Side-chain substitutions in a nanobody designed against a DUF1798 protein

The target is a DUF1798 domain-containing protein from Bacillaceae.

Target sequence: MEKQLKVLTEKLLDYNKQLLYISQQAQEQQKEPDFFKEVKPFADQVKQVVDEWKQLALLWVKKVRPKHIYEIQIETAGENIEKICVEAFYPSVPHRRIKQFCRSIEYTLLLIEERLEESVQQ

Starting nanobody, numbered sequentially rather than by an antibody scheme: QLQLVESGGGLVQPGGSLRLSCEASGSISNIRAMAWYRQAPGKQRELVAWISNIGTILYADSVKGRFTISRDNAKNTVYLQMNSLRPEDTAIYYCAAEYLEEVGLLRHWGKGTPVTVSS

This is the structural model for those sequences.
Amino acid sequence: MEKQLKVLTEKLLDYNKQLLYISQQAQEQQKEPDFFKEVKPFADQVKQVVDEWKQLALLWVKKVRPKHIYEIQIETAGENIEKICVEAFYPSVPHRRIKQFCRSIEYTLLLIEERLEESVQQ
Amino acid sequence: QLQLVESGGGLVQPGGSLRLSCEASGSISNIRAMAWYRQAPGKQRELVAWISNIGTILYADSVKGRFTISRDNAKNTVYLQMNSLRPEDTAIYYCAAEYLEEVGLLRHWGKGTPVTVSS
């Protein structure tokens, strides 16, 4: 459970980096994406990881009761990742909005990583 | 403390190739990703290539198909193979390491290695 949660959390951190880059490129190029060739394949891939991550993270919170991590933070991070994995491709979406969501998501993911390292030492 | 040492820069003709290396030493256990950035005179530093601990890779659009990032975990070294070099690739190339701290991901920079592409 915790090993798989760590793997999925690291995958989401990597997606977070990709989303920042995607948004930056959309702003610089001001070009509409190809939804079926670019957006949908990426969004579907992210959703698959988010769904599994959220399921394991919620179970982990219930079982371990890690300090300062609550179910609402898990739900919110999942919702925000799914939202911005589409929005980031569009030049009409300001880069600052994507950055704000990515910072919030990163905070939750890194907190989970920190608590996973602490529970391994127990 | 984390240290990054770049090597492999130099002067090369258009169409030529170079391979950059960046060796990480010191406090390397917290590194989550390594990257190459570049900065031409009068321009902002920009991402060139990025590779995470789990093998996810990003390239800047301007270098896709020409540059390849890779890493050797046994040597704690990241490489940038640069092929089909163009004059616009002229820049100082910086290695960067992203690492975990309690306040978030931080980035540590190497000193840079210059690359000049000219006839």

All structures here are predicted, and the effect of each substitution is inferred from the modelled interface rather than measured.

The first variant carries Leu105His in the binder's CDR3, where the leucine rests against target Glu106 and Leu110. The change is predicted to be neutral, and the starting design remains the current lead. The histidine hydrogen-bonds to Glu106, and this polar contact may make up for the lost packing.

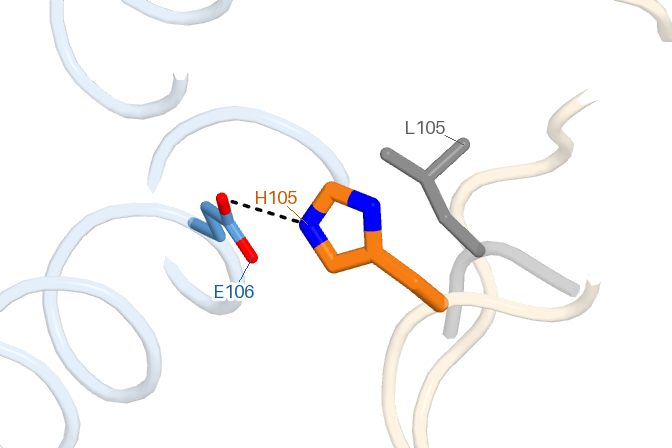
Leu105His beside target Glu106, with the old binder overlaid on the new pose, the old side chain gray, the new one orange and the target residue blue. Each close-up shows one of several predicted models, with close polar atoms joined by dashes; only those that persist from model to model count as bonds in the text.

The next variant combines Thr56His in CDR2 with Leu100His in CDR3. Thr56 lies against target Asp14 and hydrogen-bonds to it, while Leu100 contacts target Leu110. The pair is predicted to be strongly deleterious. No reliable binding pose emerges; an imidazole may be too bulky beside Asp14, but the two effects cannot be separated.

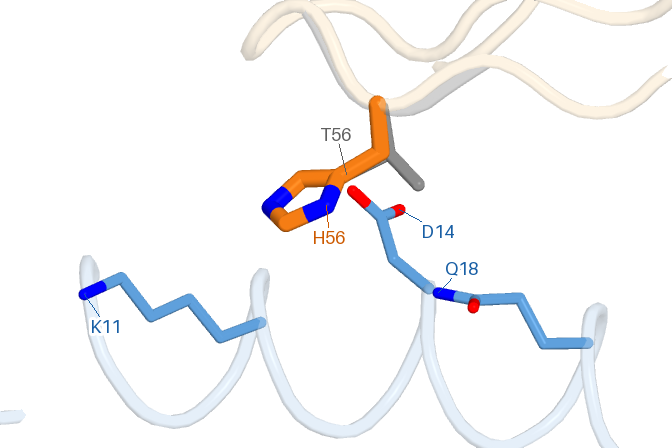
Thr56His overlaid on the earlier pose, with target Lys11, Asp14 and Gln18.

Ser52Asp and Leu105Ile together alter another CDR2 hydrogen-bond partner of target Asp14 and the CDR3 contact with target Glu106 and Leu110. This variant underperforms the current lead by a wide margin in silico, and its placement on the target is uncertain. Repulsion between the new carboxylate and Asp14 is a plausible cause, although the isoleucine may contribute.

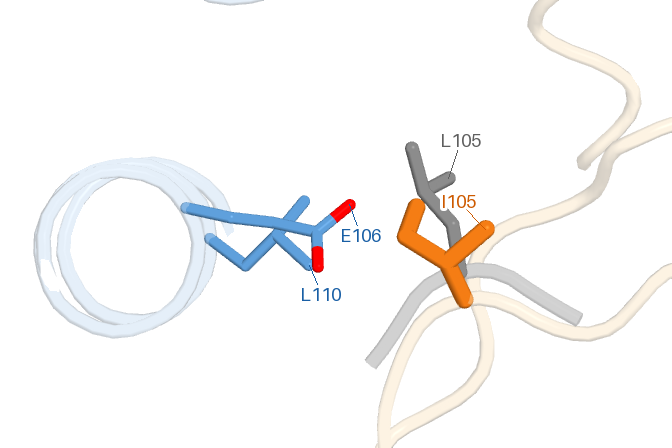
Leu105Ile overlaid on the earlier pose, with target Glu106 and Leu110.

Arg32Val is paired with Thr56Asn. Arg32, in CDR1, forms salt bridges with target Glu10 and Glu113, and Thr56 offers its hydroxyl to target Asp14. The calculation strongly disfavors the combination and yields no dependable complex. Valine cannot pair with acidic groups, and asparagine has a different hydrogen-bonding geometry from threonine, so either could be responsible.

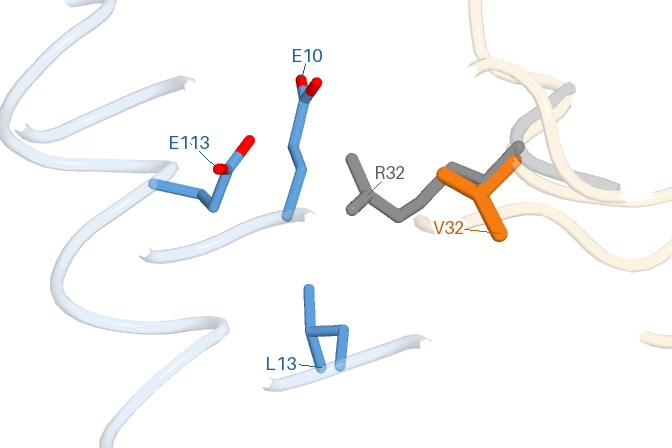
Arg32Val overlaid on the earlier pose, with target Glu10, Leu13 and Glu113.

Leu58Ser changes a CDR2 residue that nestles against target Gln18 and Tyr21. The result is expected to be a much weaker binder. Its contacts cannot be assigned with confidence, but serine is probably too short and polar to cover the surface beside the tyrosine ring.

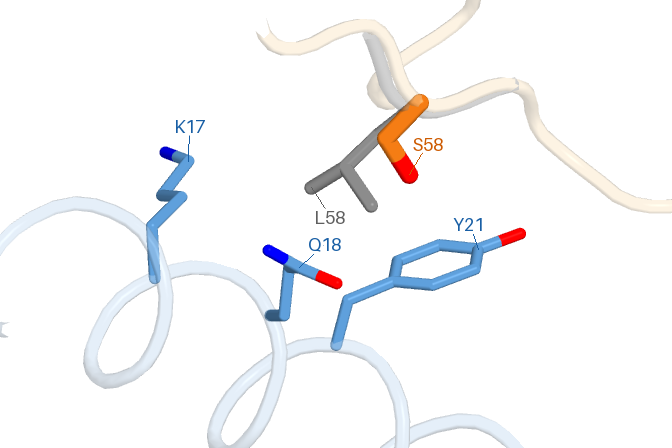
Leu58Ser overlaid on the earlier pose, with target Lys17, Gln18 and Tyr21.

Thr56Asp, made alone, replaces the threonine hydrogen-bonded to target Asp14. It is predicted to be highly damaging, leaving no well-defined pose. Position 56 is therefore sensitive in its own right. The site likely needs a compact hydrogen-bond donor, and aspartate both lacks one and brings a negative charge up to Asp14.

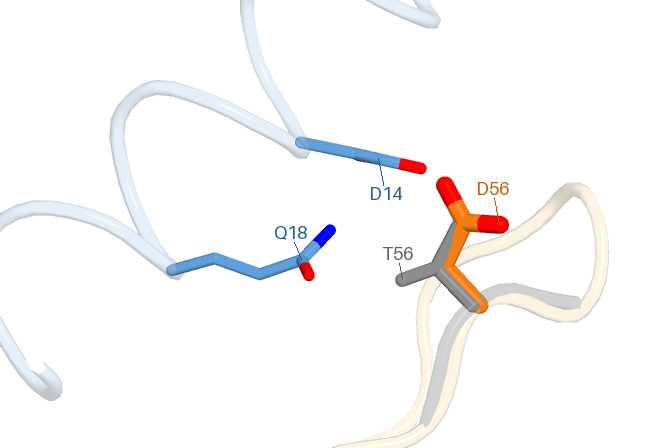
Thr56Asp overlaid on the earlier pose, with target Asp14 and Gln18.

Thr56Lys puts a positive charge at the same position, alongside Gly104Trp at a CDR3 residue that only grazes target Leu110. This variant falls far behind the current lead in silico and cannot be placed reliably. The large tryptophan confounds the result, but it fits the idea that size and geometry at position 56 matter more than a charge complementary to target Asp14.

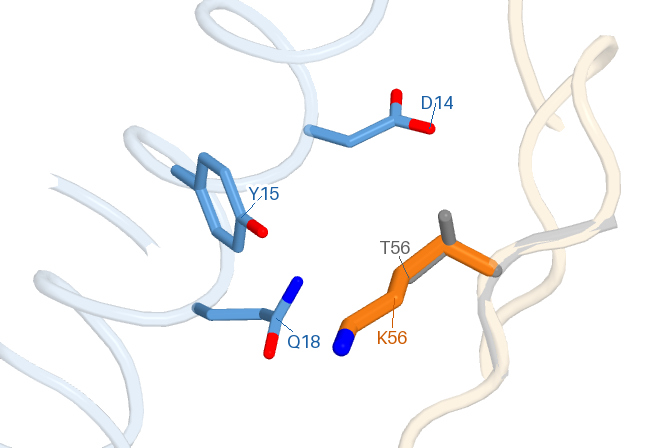
Thr56Lys overlaid on the earlier pose, with target Asp14, Tyr15 and Gln18.

Glu102Ser alters a CDR3 residue in marginal contact with target Glu114. The substitution is predicted to be beneficial, and this variant replaces the starting design as the current lead. The serine scarcely reaches Glu114 either, so direct contacts do not explain the gain. Removing a negative charge near an acidic stretch of target helix may relieve repulsion.

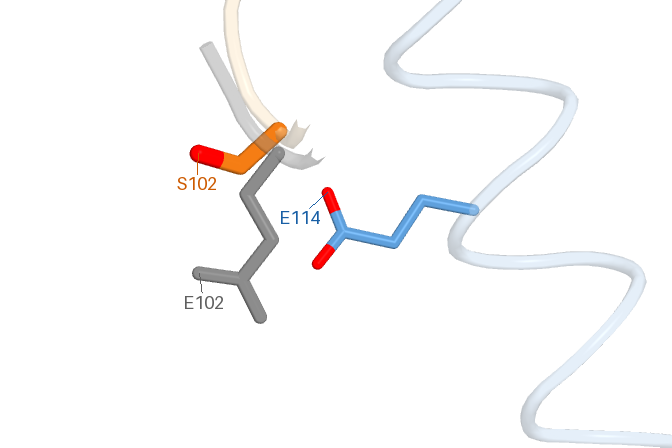
Glu102Ser beside target Glu114.

On this background, Leu100Arg replaces the CDR3 leucine that leans on target Leu110. The variant greatly outperforms its parent in silico and becomes the current lead. Arg100 keeps the Leu110 contact and adds salt bridges to target Glu113 and Glu117, while binder Val103 gains packing against target Leu110 and Leu111. Arginine probably suits this site because its aliphatic stem can cover a hydrophobic residue while its charged tip reaches the acids beyond.

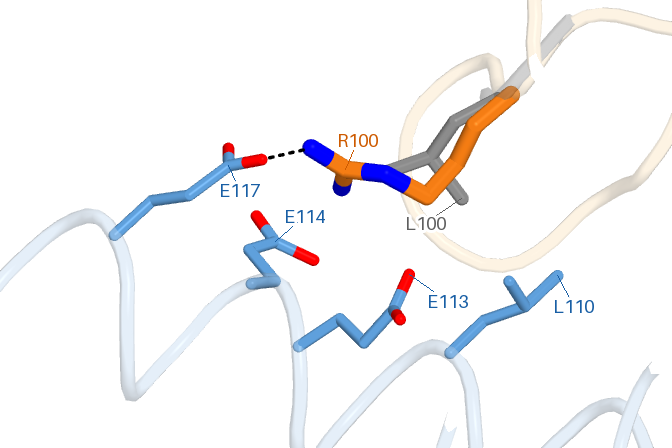
Leu100Arg with target Leu110, Glu113, Glu114 and Glu117.

Ser52Gly removes a CDR2 side chain that hydrogen-bonds to target Asp14. The change is predicted to be deleterious. Glycine makes no consistent contact with the target, and binder Ile54 also loses its packing against Asp14. The serine hydroxyl thus appears both to engage the carboxylate and to help position the loop.

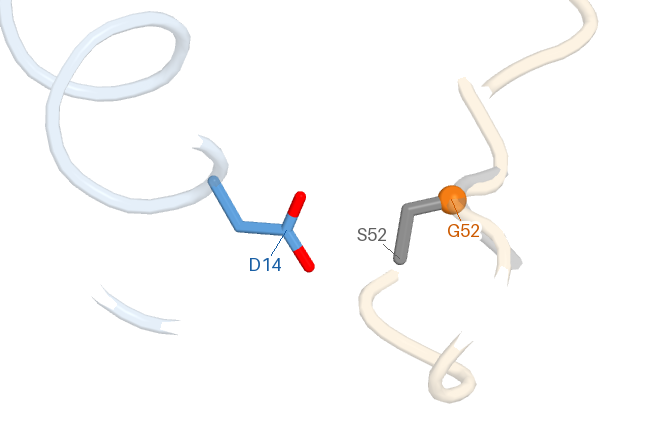
Ser52Gly beside target Asp14.

Another variant joins Arg32Glu with Arg100Leu. In the current lead, Arg32 pairs with target Glu10 and Asp14 and lies against Leu13, while Arg100 spans target Leu110, Glu113 and Glu117. A far weaker binder is expected, and no trustworthy pose is found. Restoring leucine undoes a large predicted gain, and a glutamate at position 32 probably adds repulsion from the target's acids.

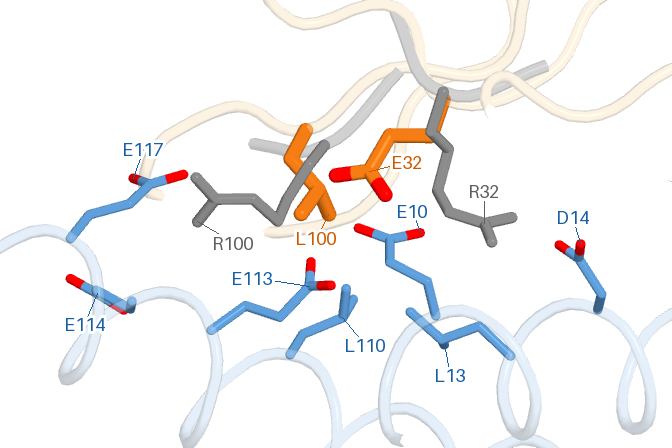
Arg32Glu and Arg100Leu overlaid on the earlier pose, with target Glu10, Leu13, Asp14, Leu110, Glu113, Glu114 and Glu117.

Arg32Tyr and Tyr59Arg exchange that same CDR1 arginine for an aromatic residue and introduce an arginine in CDR2, where Tyr59 just brushes target Tyr21. The pair is heavily disfavored by the calculation, which leaves the binding geometry unresolved. Loss of the Arg32 salt bridges is the likelier cause, though the substitution at position 59 is not tested separately.

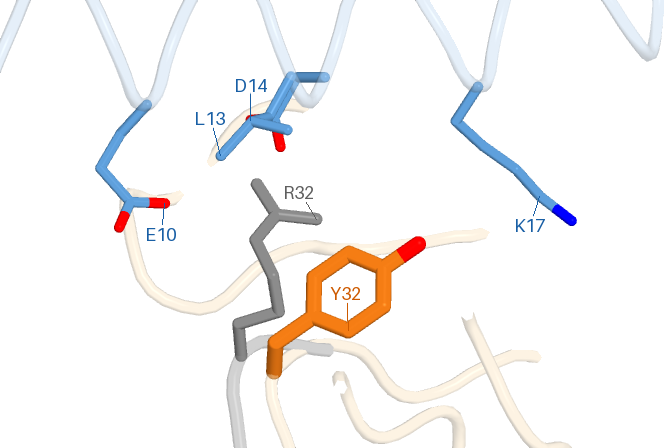
Arg32Tyr with target Glu10, Leu13, Asp14 and Lys17.

Arg100Lys and Val103Met both fall in CDR3. Arg100 engages target Leu110, Glu113 and Glu117, and Val103 sits on target Tyr107, Leu110 and Leu111. Together they are predicted to be tolerated, with no clear gain, and neither is carried forward. Lysine preserves the packing and both salt bridges, though it approaches the like charge of target Lys6. Methionine covers the same patch as valine and extends to target Glu114, and binder Arg32 gains a hydrogen bond to the backbone of target Glu10. Retaining a long cation and a hydrophobic side chain probably explains the similar outcome.

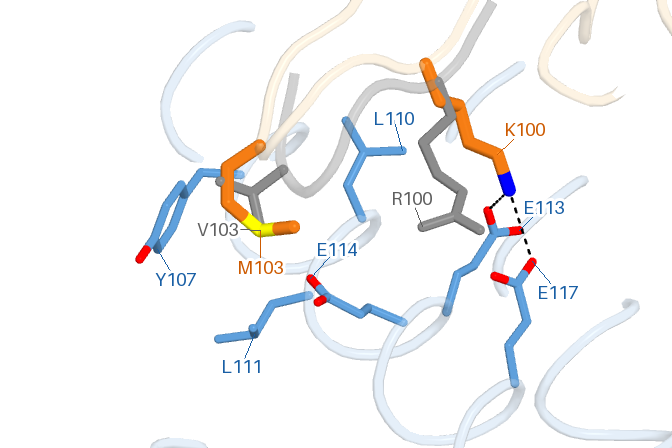
Arg100Lys and Val103Met with target Tyr107, Leu110, Leu111, Glu113, Glu114 and Glu117.

Glu98Leu replaces a CDR3 glutamate that forms a salt bridge with target Lys17. The variant underperforms in silico. The nanobody adopts a different pose, in which the leucine makes only glancing contact with target Leu110. An ion pair seems to have been given up with little in return.

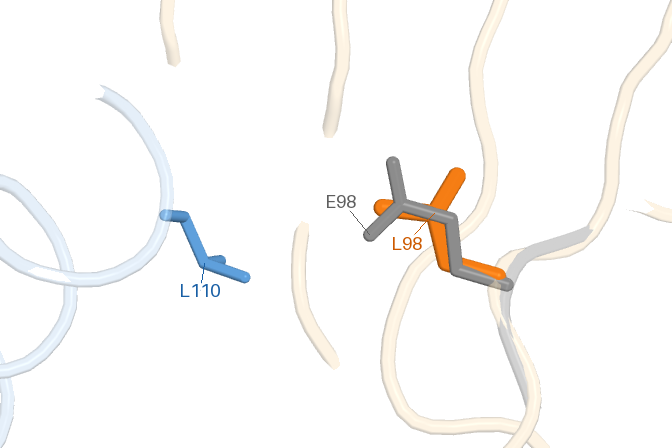
Glu98Leu near target Leu110, with the old binder overlaid on the new pose.

Glu98Lys reverses the charge of that same partner of target Lys17. The substitution is predicted to be neutral, and the current lead keeps Glu98. The pose again differs, with the lysine now forming salt bridges to target Glu113 and Glu114. These may compensate for the lost pairing in a way that leucine cannot.

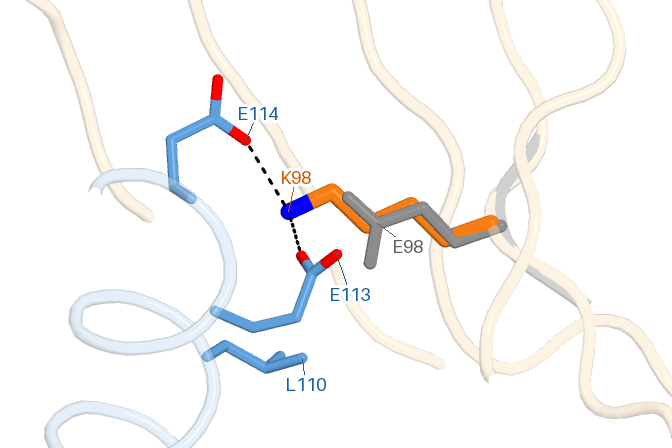
Glu98Lys near target Leu110, Glu113 and Glu114, with the old binder overlaid on the new pose.

Arg32Gly removes the CDR1 side chain that contacts target Glu10, Leu13 and Asp14. It is predicted to be severely damaging, and the model finds no convincing arrangement of the two proteins. This single substitution isolates the importance of Arg32, which probably lies in its charge and reach, although glycine may also loosen the loop.

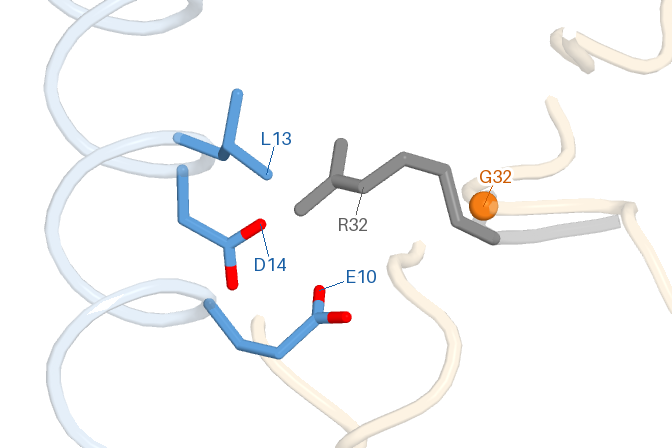
Arg32Gly overlaid on the earlier pose, with target Glu10, Leu13 and Asp14.

Ile54Leu and Leu58Ile exchange two CDR2 residues for their isomers. Ile54 touches target Glu10, Lys11 and Asp14, and Leu58, in the current lead, touches target Lys17 and Gln18. The combination is predicted to be advantageous, and both substitutions are kept. Leu54 retains Glu10 and Lys11 but leaves Asp14, Ile58 adds target Tyr21 to its contacts, and binder Thr56 now also lies against Gln18. The altered branching may seat the loop more snugly on the helix, but neither substitution can be credited alone.

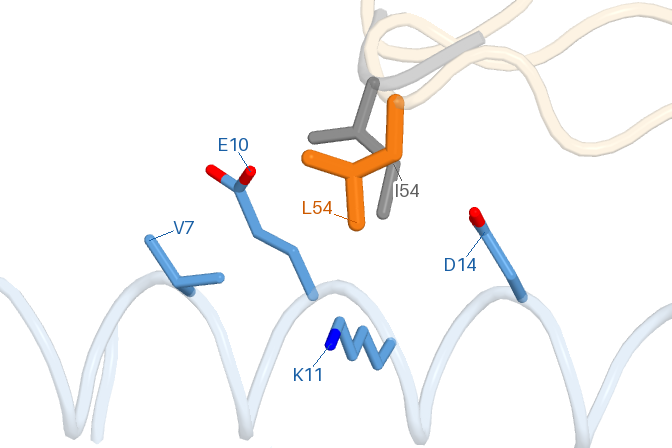
Ile54Leu with target Val7, Glu10, Lys11 and Asp14.

This variant is the best of the series. It carries Ile54Leu, Leu58Ile, Leu100Arg and Glu102Ser, has a confidently modelled interface, and is expected to be a much stronger binder than the starting design.

Final sequence: QLQLVESGGGLVQPGGSLRLSCEASGSISNIRAMAWYRQAPGKQRELVAWISNLGTIIYADSVKGRFTISRDNAKNTVYLQMNSLRPEDTAIYYCAAEYRESVGLLRHWGKGTPVTVSS

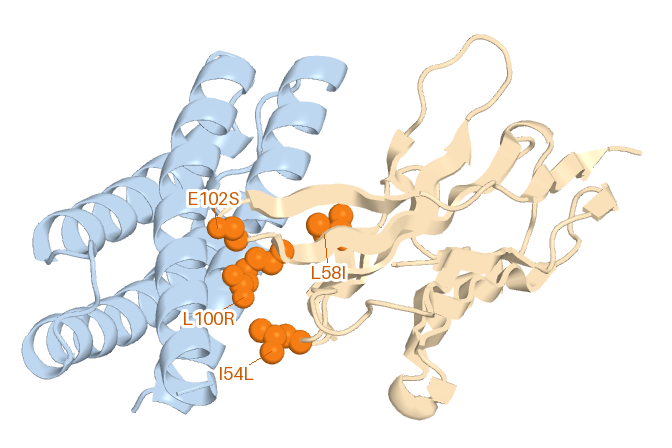
The whole final complex, with the target pale blue, the binder pale orange and the side chains that differ from the start as orange spheres.

The predictions favor a binder that meets this target's acidic helices with long, positively charged side chains. In the final model, binder Arg32 pairs with target Glu10 while covering Leu13, and binder Arg100 pairs with target Glu117 while covering Leu110. Lysine also appears acceptable at position 100, at least alongside Met103. Target Asp14 is best served by the small hydroxyl residues Ser52 and Thr56, and serine is preferred to glutamate at binder position 102, where it hydrogen-bonds to target Glu114 in the final complex.

Around these polar contacts, the calculation favors aliphatic residues at binder positions 54 and 58, which join Leu47 and Trp50 along the target helix from Glu10 to Tyr21, and a hydrophobic residue at position 103 over target Tyr107, Leu110 and Leu111. Binder position 105 accepts leucine or histidine, and position 98 accepts either charge, with a change of pose, more readily than leucine. The changes to avoid, by these predictions, are removing Arg32, replacing either hydroxyl beside target Asp14, making position 58 small and polar, and placing carboxylates opposite the target's acidic residues.